Client: The target is the pyridoxamine 5'-phosphate oxidase putative domain-containing protein from Exiguobacterium.

Target sequence: MANKVEHRLSEQQMKALTDLPLVFLITHDQSKSWPITHAISWVYAKDETTIRFAIEADSLLVKTLADHPVFTLIFFADQSTYSLTCTDVAAWETTARLPLKVALYEGQIKEVRDILFYGAAVSDRPRVYKTYDEAAAMQLDQQIQDILKG

Starting binder: GKDLKEELRDFIEKRLNASEEEIEKLVDIADDAFEKDEDDEEIAEYAAEGLNELGVDFLIGYFVLLFLFPGLGEKKFEVDFKKKKIIRKKQ

Computed backbone of the complex, before any changes:
């Protein structure tokens, strides 16, 4: 039995994308026969159909998205695992000052799918901790989150 | 290996939002610190003091310190957001 395909996020899915969760970003480099994957946390659901994220400006993803502006994002919500796919992904700029160089992206959601086996449920979500000063990490995360929300 | 000045400049240029003037000041602080004939912890303390006095974004300064002293920077230093400076952790 196939899971239903949606074209927008639910309120619970949006909530799951609010507090910088660990998510997996999947892109396609057209010169390769396999996908390019990254784990990121600087992600935000701007609304039910709009995903924003930030990555380091030195990331391989910058070129990959410039060449092929499509991504799939895997995230946890509702004791399950979902994928969302965005096309026509666009870079954008902020006037906010950050200590790090970041690239900012916004995509419009085309599909949202529950990708977990219907007989299973996620018991716990992975947690990530920073390996440098916690206050500095929280400040950077807050700055990025504020930019993504604006 | 590679010249530490060149490696630091490359790190700042690729990863941090600092102007060319700020990059030169950051590199000078590192250069001055490593001219000291001390152990790494004393050199890191000297670098942190210079970074605090420079007036560059203190988080940029902190990330420079972590680059220069991997492991040691995290263990011995933190940031004080009220004073906007790098401070020594108490052990």
């Amino acid at each position: 039995m196939a899971n239903k395909v949606e074209h927008r996020l639910s309120e619970q899915q949006m909530k799951a994308l609010t507090d910088l969760p660990l998510v997996f970003l999947i892109t396609h480099d057209q010169s390769k026969s396999w996908p390019i994957t990254h784990a990121i946390s600087w992600v935000y659901a701007k609304d039910e159909t709009t995903i924003r994220f930030a990555i380091e400006a030195d990331s391989l993803l910058v070129k990959t998205l410039a060449d092929h502006p499509v991504f799939t994002l895997i995230f946890f919500a509702d004791q399950s695992t979902y994928s969302l796919t965005c096309t026509d992904v666009a870079a954008w700029e902020t006037t906010a000052r950050l200590p790090l160089k970041v690239a900012l992206y916004e995509g419009q959601i085309k599909e949202v799918r529950d990708i977990l086996f219907y007989g299973a449920a996620v018991s716990d979500r992975p947690r990530v901790y920073k390996t440098y000063d916690e206050a500095a990490a929280m400040q950077l995360d807050q700055q990025i989150q504020d930019i993504l929300k604006g | 290996g590679k010249d530490l000045k060149e490696e630091l400049r490359d790190f700042i240029e690729k990863r941090l939002n600092a102007s060319e003037e700020e990059i030169e000041k950051l590199v000078d602080i590192a250069d001055d610190a490593f001219e000291k004939d001390e152990d790494d912890e004393e050199i890191a303390e000297y670098a942190a003091e210079g970074l605090n006095e420079l007036g560059v974004d203190f988080l940029i300064g902190y990330f420079v310190l972590l680059f220069l002293f991997p492991g040691l920077g995290e263990k011995k230093f933190e940031v004080d957001f009220k004073k906007k400076k790098i401070i020594r952790k108490k052990q």

Consultant: All the structures and outcomes we discuss are computed predictions, and none is a measurement.

Client: How does the first trial, R15K in the binder's first helix, turn out?

Consultant: It ranks about the same as the start, so Arg15 stays. Lysine keeps the salt bridges to the target's Glu56 and Asp58 and the backbone hydrogen bond with its Lys101. Either positive side chain seems to suit this acidic patch.

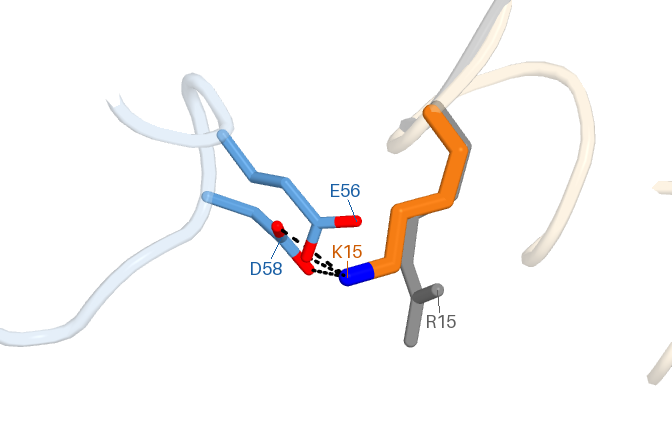
R15K beside target Glu56 and Asp58, with the old side chain in gray, the new one in orange and target residues in blue. Only one of the repeated predictions is pictured each time, with dashes for its possible hydrogen bonds; some don't hold up in repeat predictions, and the text doesn't count them.

Client: What about N17I, in the loop after that helix?

Consultant: That ranks far worse. The binder's Asn17 hydrogen-bonds to the backbone of target Leu98 and Leu100, shares a backbone bond with Pro99 and rests against Lys101. With isoleucine, the prediction finds no reliable bound arrangement, possibly because a hydrocarbon cannot replace the amide's hydrogen bonds.

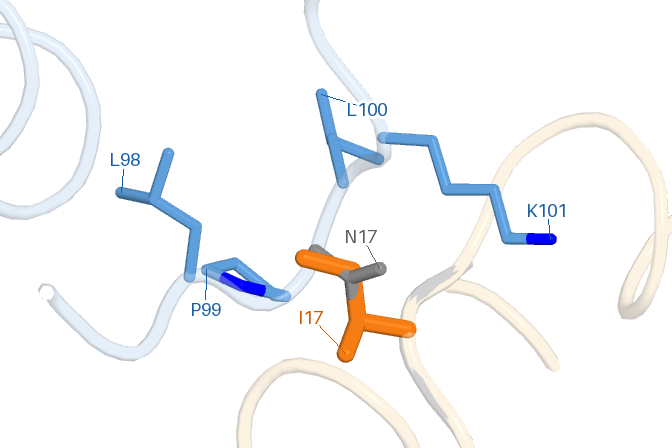
N17I with target Leu98, Pro99, Leu100 and Lys101.

Client: And F81W, in a loop toward the binder's C-terminus?

Consultant: It comes out level and is not kept. Phenylalanine lies against the target's helical Ala135, Ala136 and Gln139, whereas tryptophan meets only Gln139. That suggests the ring's contacts with the two alanines add little.

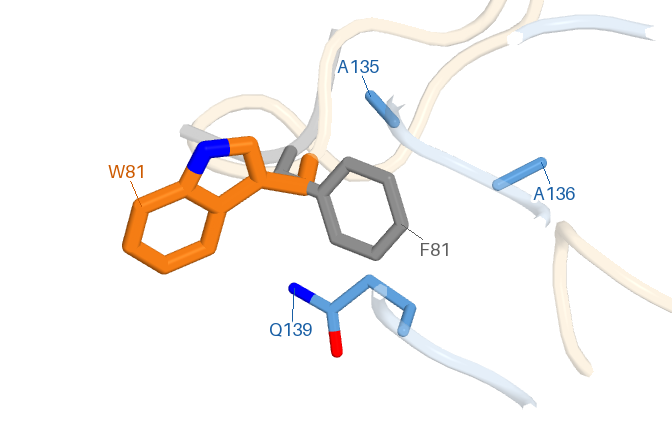
F81W near target Ala135, Ala136 and Gln139.

Client: What does E22G do in the second helix?

Consultant: The ranking hardly moves, and Glu22 stays. Glycine gives up a salt bridge to the target's Arg97, while other binder residues gain contacts along target Thr131 to Asp133. The bridge may be dispensable, or those gains may offset its loss.

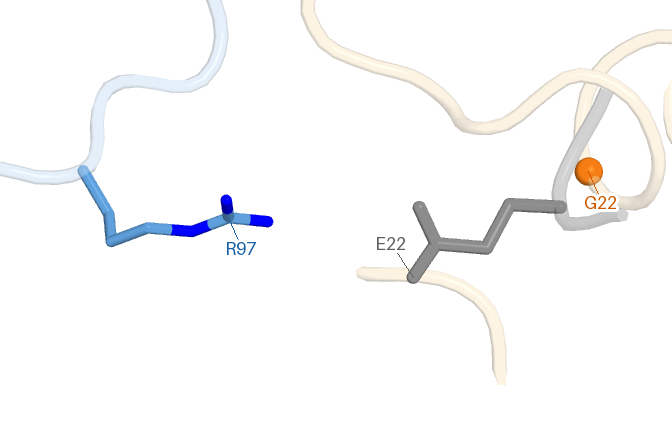
E22G and target Arg97.

Client: How does V79L, in the first strand, compare?

Consultant: It is roughly a tie, so valine remains. Both side chains touch the target's Ala136. Leucine adds packing and a backbone hydrogen bond to target Asp133, without evident benefit.

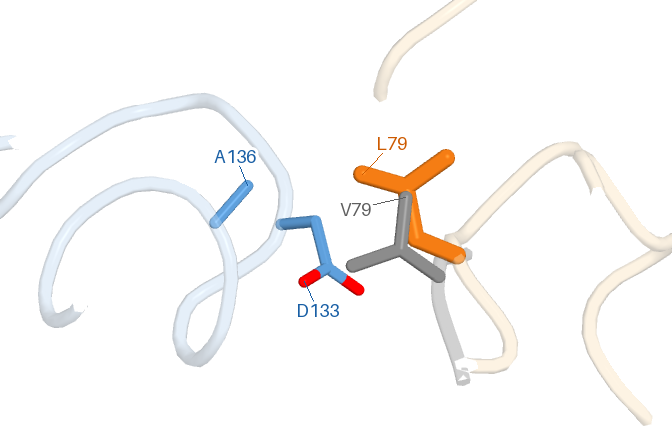
V79L beside target Asp133 and Ala136.

Client: And its neighbour in the strand, with E78G?

Consultant: This comes out far ahead in the prediction and becomes the best design so far. The binder's Glu78 holds a negative charge close to the target's Asp133, while glycine only grazes that residue. Relief of the repulsion is the likely reason, though binder Glu74 also gains a contact with target Thr131.

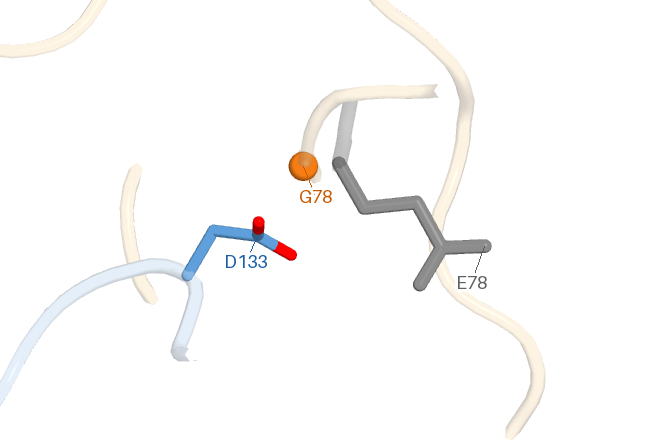
E78G next to target Asp133.

Client: With E78G carried forward, how does V79F fare?

Consultant: It ranks worse. Phenylalanine still meets target Ala136 and adds a backbone hydrogen bond to Asp133. Elsewhere, binder Phe63 shifts from target Pro99 to Leu140, and contacts with target Thr131 and Ala135 drop away. The bulky ring may disturb the surrounding fit.

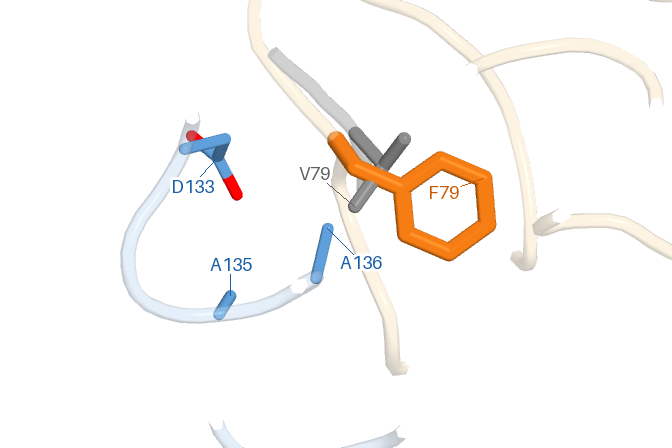
V79F with target Asp133, Ala135 and Ala136.

Client: What happens with N17Y?

Consultant: The design falls far behind. Tyrosine lies against the target's Leu98, Leu100 and Lys101 and keeps the backbone bond with Pro99, but asparagine's side-chain hydrogen bonds are gone. Extra packing appears to be a poor substitute for them.

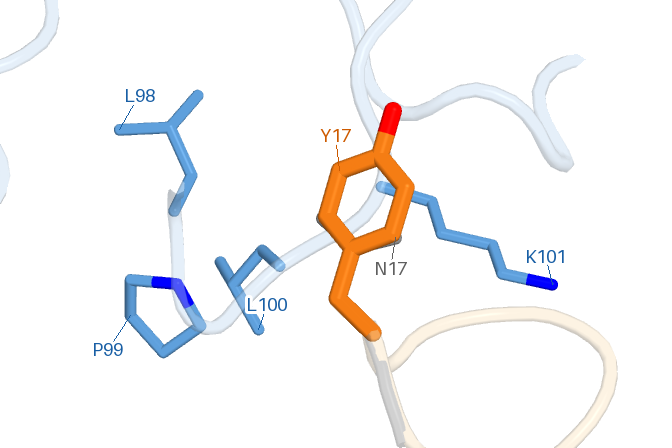
N17Y alongside target Leu98, Pro99, Leu100 and Lys101.

Client: And I60A, in the fourth helix?

Consultant: It comes out behind. Alanine still touches target Pro99, but binder Phe63 leaves that proline for target Leu140. The smaller side chain probably covers the proline's nonpolar ring less well, and new bonds to target Asp133 do not make up the difference.

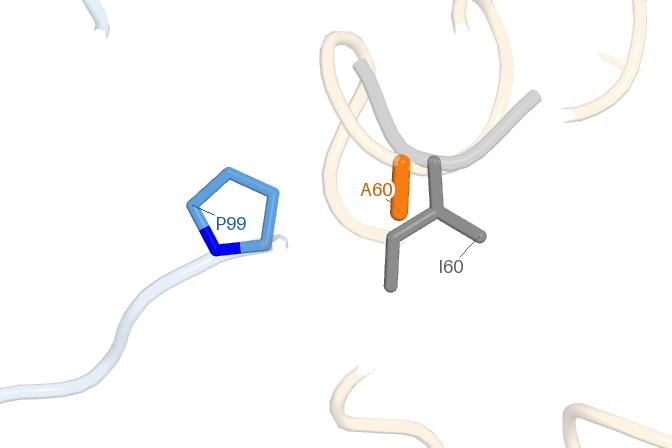
I60A beside target Pro99.

Client: Where does R15D land?

Consultant: It ranks worse than the best design so far. There, binder Arg15 forms a salt bridge with target Glu56 and leans on Asp58. Aspartate preserves the backbone bond with target Lys101 but sets a negative charge beside both acids, which presumably repel it.

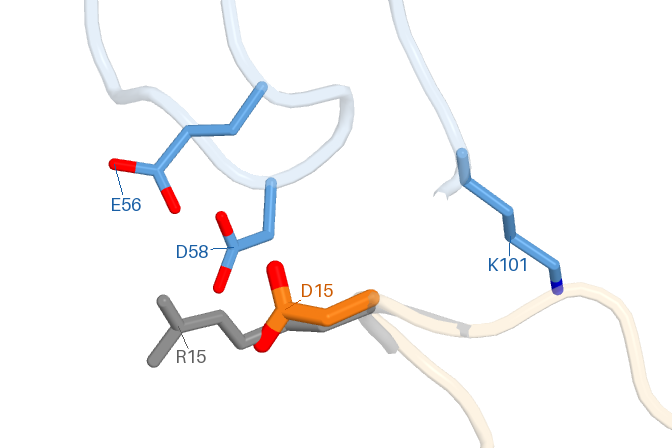
R15D with target Glu56, Asp58 and Lys101.

Client: And R15W at the same position?

Consultant: That also comes out behind. Tryptophan rests on target Glu56 and Asp58 and keeps the backbone bond, but has no charge to pair with them. Binder Lys14 and Glu22 gain salt bridges to target Asp58 and Arg97, respectively, yet a positive charge at position 15 itself seems to matter more.

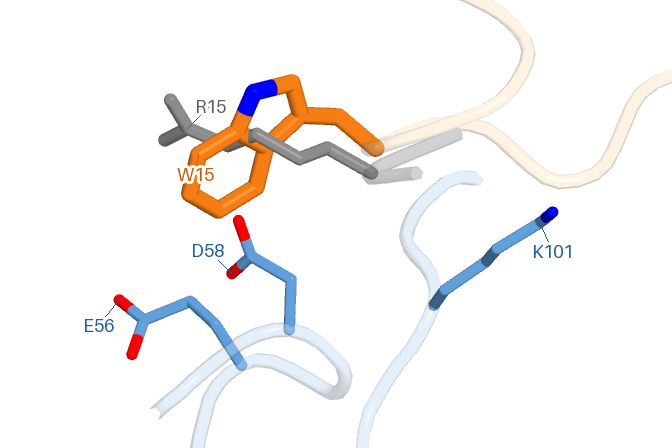
R15W near target Glu56, Asp58 and Lys101.

Client: What does the trial of V79R show?

Consultant: It ranks far worse, and the binder can no longer be placed on the target with confidence. Valine offers target Ala136 a compact nonpolar surface, so a long, charged side chain is plausibly hard to accommodate there.

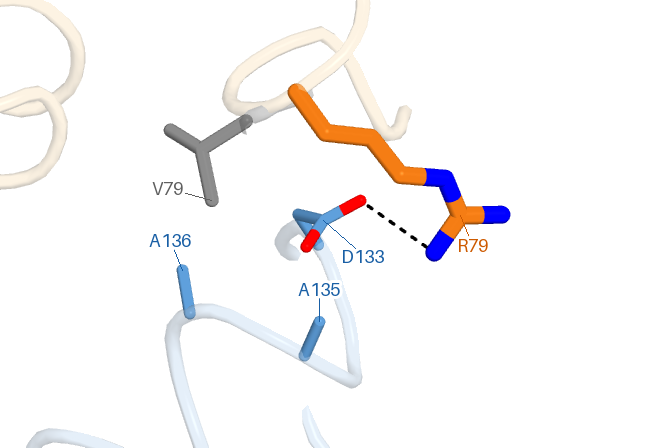
V79R with target Asp133, Ala135 and Ala136.

Client: How about N17L?

Consultant: Leucine ranks worse. It touches target Leu98 and Lys101 and retains the backbone bond with Pro99. Although close to asparagine in size, it has no amide to bond with the target's backbone, which again points to those hydrogen bonds as the missing piece.

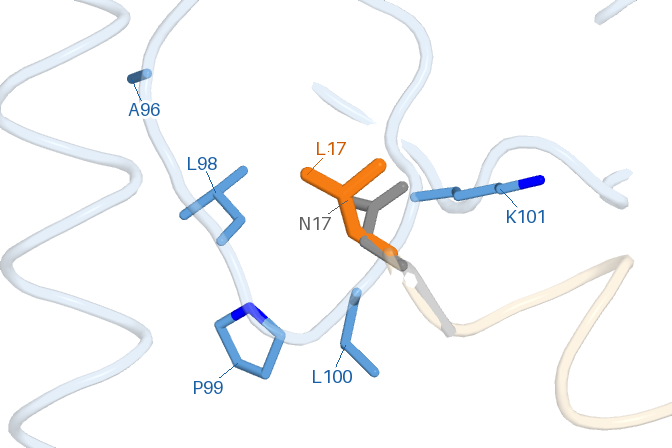
N17L among target Ala96, Leu98, Pro99, Leu100 and Lys101.

Client: What comes of F81A?

Consultant: It ranks far better and joins E78G in the best design so far. Alanine gives up the ring's packing on target Ala135, Ala136 and Gln139, merely brushing the last. Meanwhile, target Asp133 gains a backbone hydrogen bond from binder Val79 and a salt bridge from binder Lys89, and binder Phe63 trades target Pro99 for Leu140. Removing the ring may let the binder settle differently. However, the same new contacts appear with I60A, which ranks worse, so they cannot fully explain the gain.

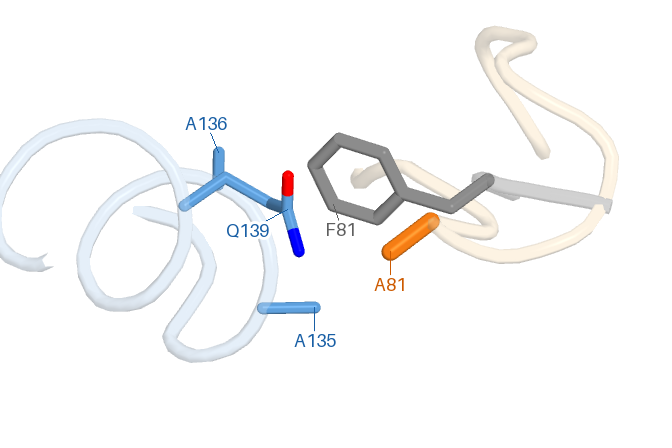
F81A beside target Ala135, Ala136 and Gln139.

Client: With both edits in place, how does R15K do?

Consultant: Once more it ranks about the same, and arginine is retained. Lysine forms salt bridges with both target Glu56 and Asp58, where arginine bridges only to Glu56, and the backbone bond with Lys101 persists. The charge seems to count for more than the group carrying it.

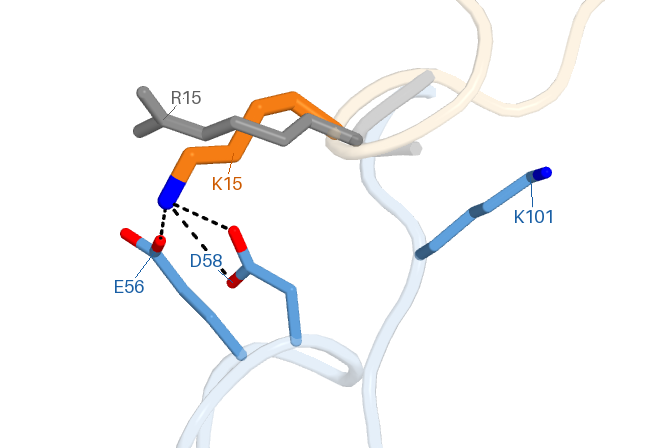
R15K with target Glu56, Asp58 and Lys101.

Client: And D57P, in the loop leading into the fourth helix?

Consultant: It comes out far behind, with no dependable model of the complex. Binder Asp57 makes only glancing contact with target Pro99, so the contacts do not explain this. Proline's rigid backbone might distort the entry to the helix.

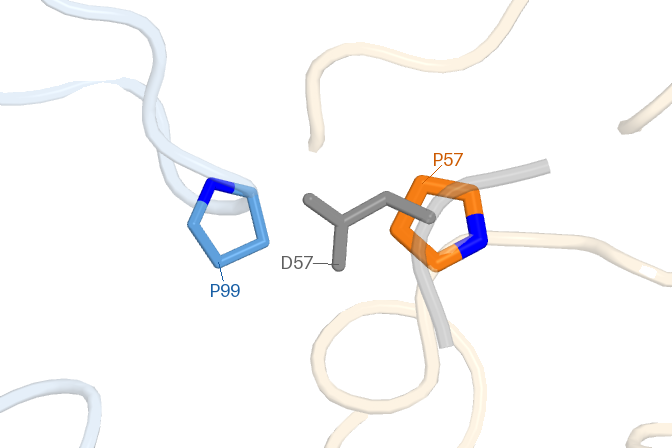
D57P near target Pro99.

Client: What about L16I, in the loop after the first helix?

Consultant: The ranking is essentially unchanged, so leucine stays. Either side chain just skims target Pro99, Leu100 and Lys101. The binder gains some packing on Pro99 and Leu100, while its Arg15 loses the bridge to target Glu56 and its Asn17 the bond to target Leu100. These changes may cancel out.

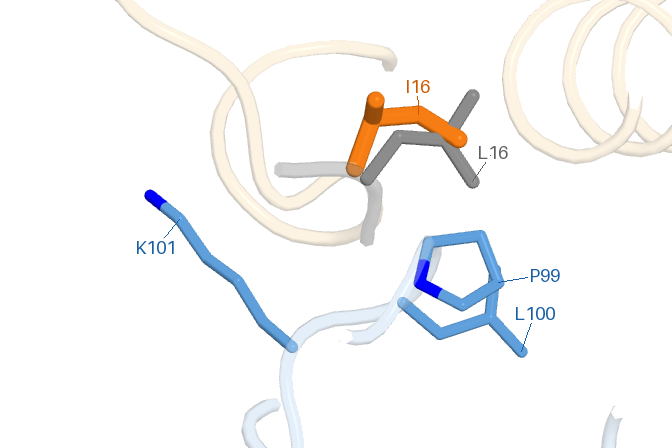
L16I beside target Pro99, Leu100 and Lys101.

Client: Which design is best overall?

Consultant: The one carrying E78G and F81A. It ranks far better than the start, and its interface is predicted with confidence.

Final binder: GKDLKEELRDFIEKRLNASEEEIEKLVDIADDAFEKDEDDEEIAEYAAEGLNELGVDFLIGYFVLLFLFPGLGEKKFGVDAKKKKIIRKKQ

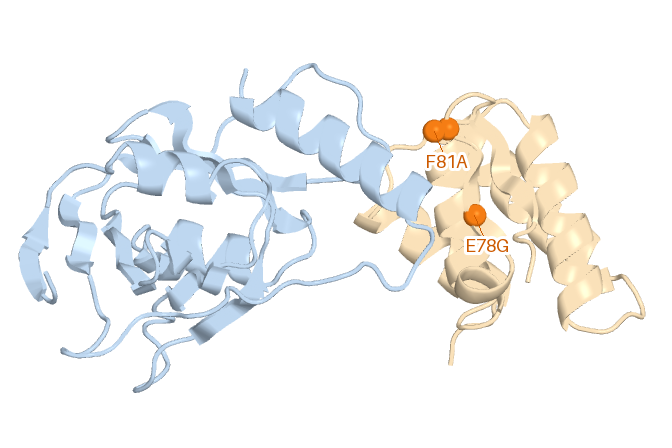
The whole final complex, with the target in pale blue, the binder in pale orange and the E78G and F81A positions as orange spheres.

Client: So what does this target want from a binder?

Consultant: Along the target's loop from Leu98 to Lys101, the predictions favor hydrogen bonds: asparagine at binder position 17, supported by the backbone of binder Glu13 and Arg15. They also favor arginine or lysine at 15, facing target Glu56 and Asp58.

The binder's fourth helix supplies a largely nonpolar face. Its Phe58, Leu59, Ile60, Tyr62, Phe63 and Leu66 together cover target Pro99, Leu100, Tyr132, Ala136, Gln139 and Leu140, though only position 60 is varied here, with isoleucine ahead of alanine. Near target Asp133, which pairs with binder Lys89, the favored pattern is glycine at 78, a modest aliphatic residue such as valine at 79 and a small alanine at 81.

The predictions argue against an acid at binder position 15 or 78, tryptophan at 15, hydrophobic or aromatic replacements for Asn17, proline at 57, phenylalanine or arginine at 79, and a large ring at 81.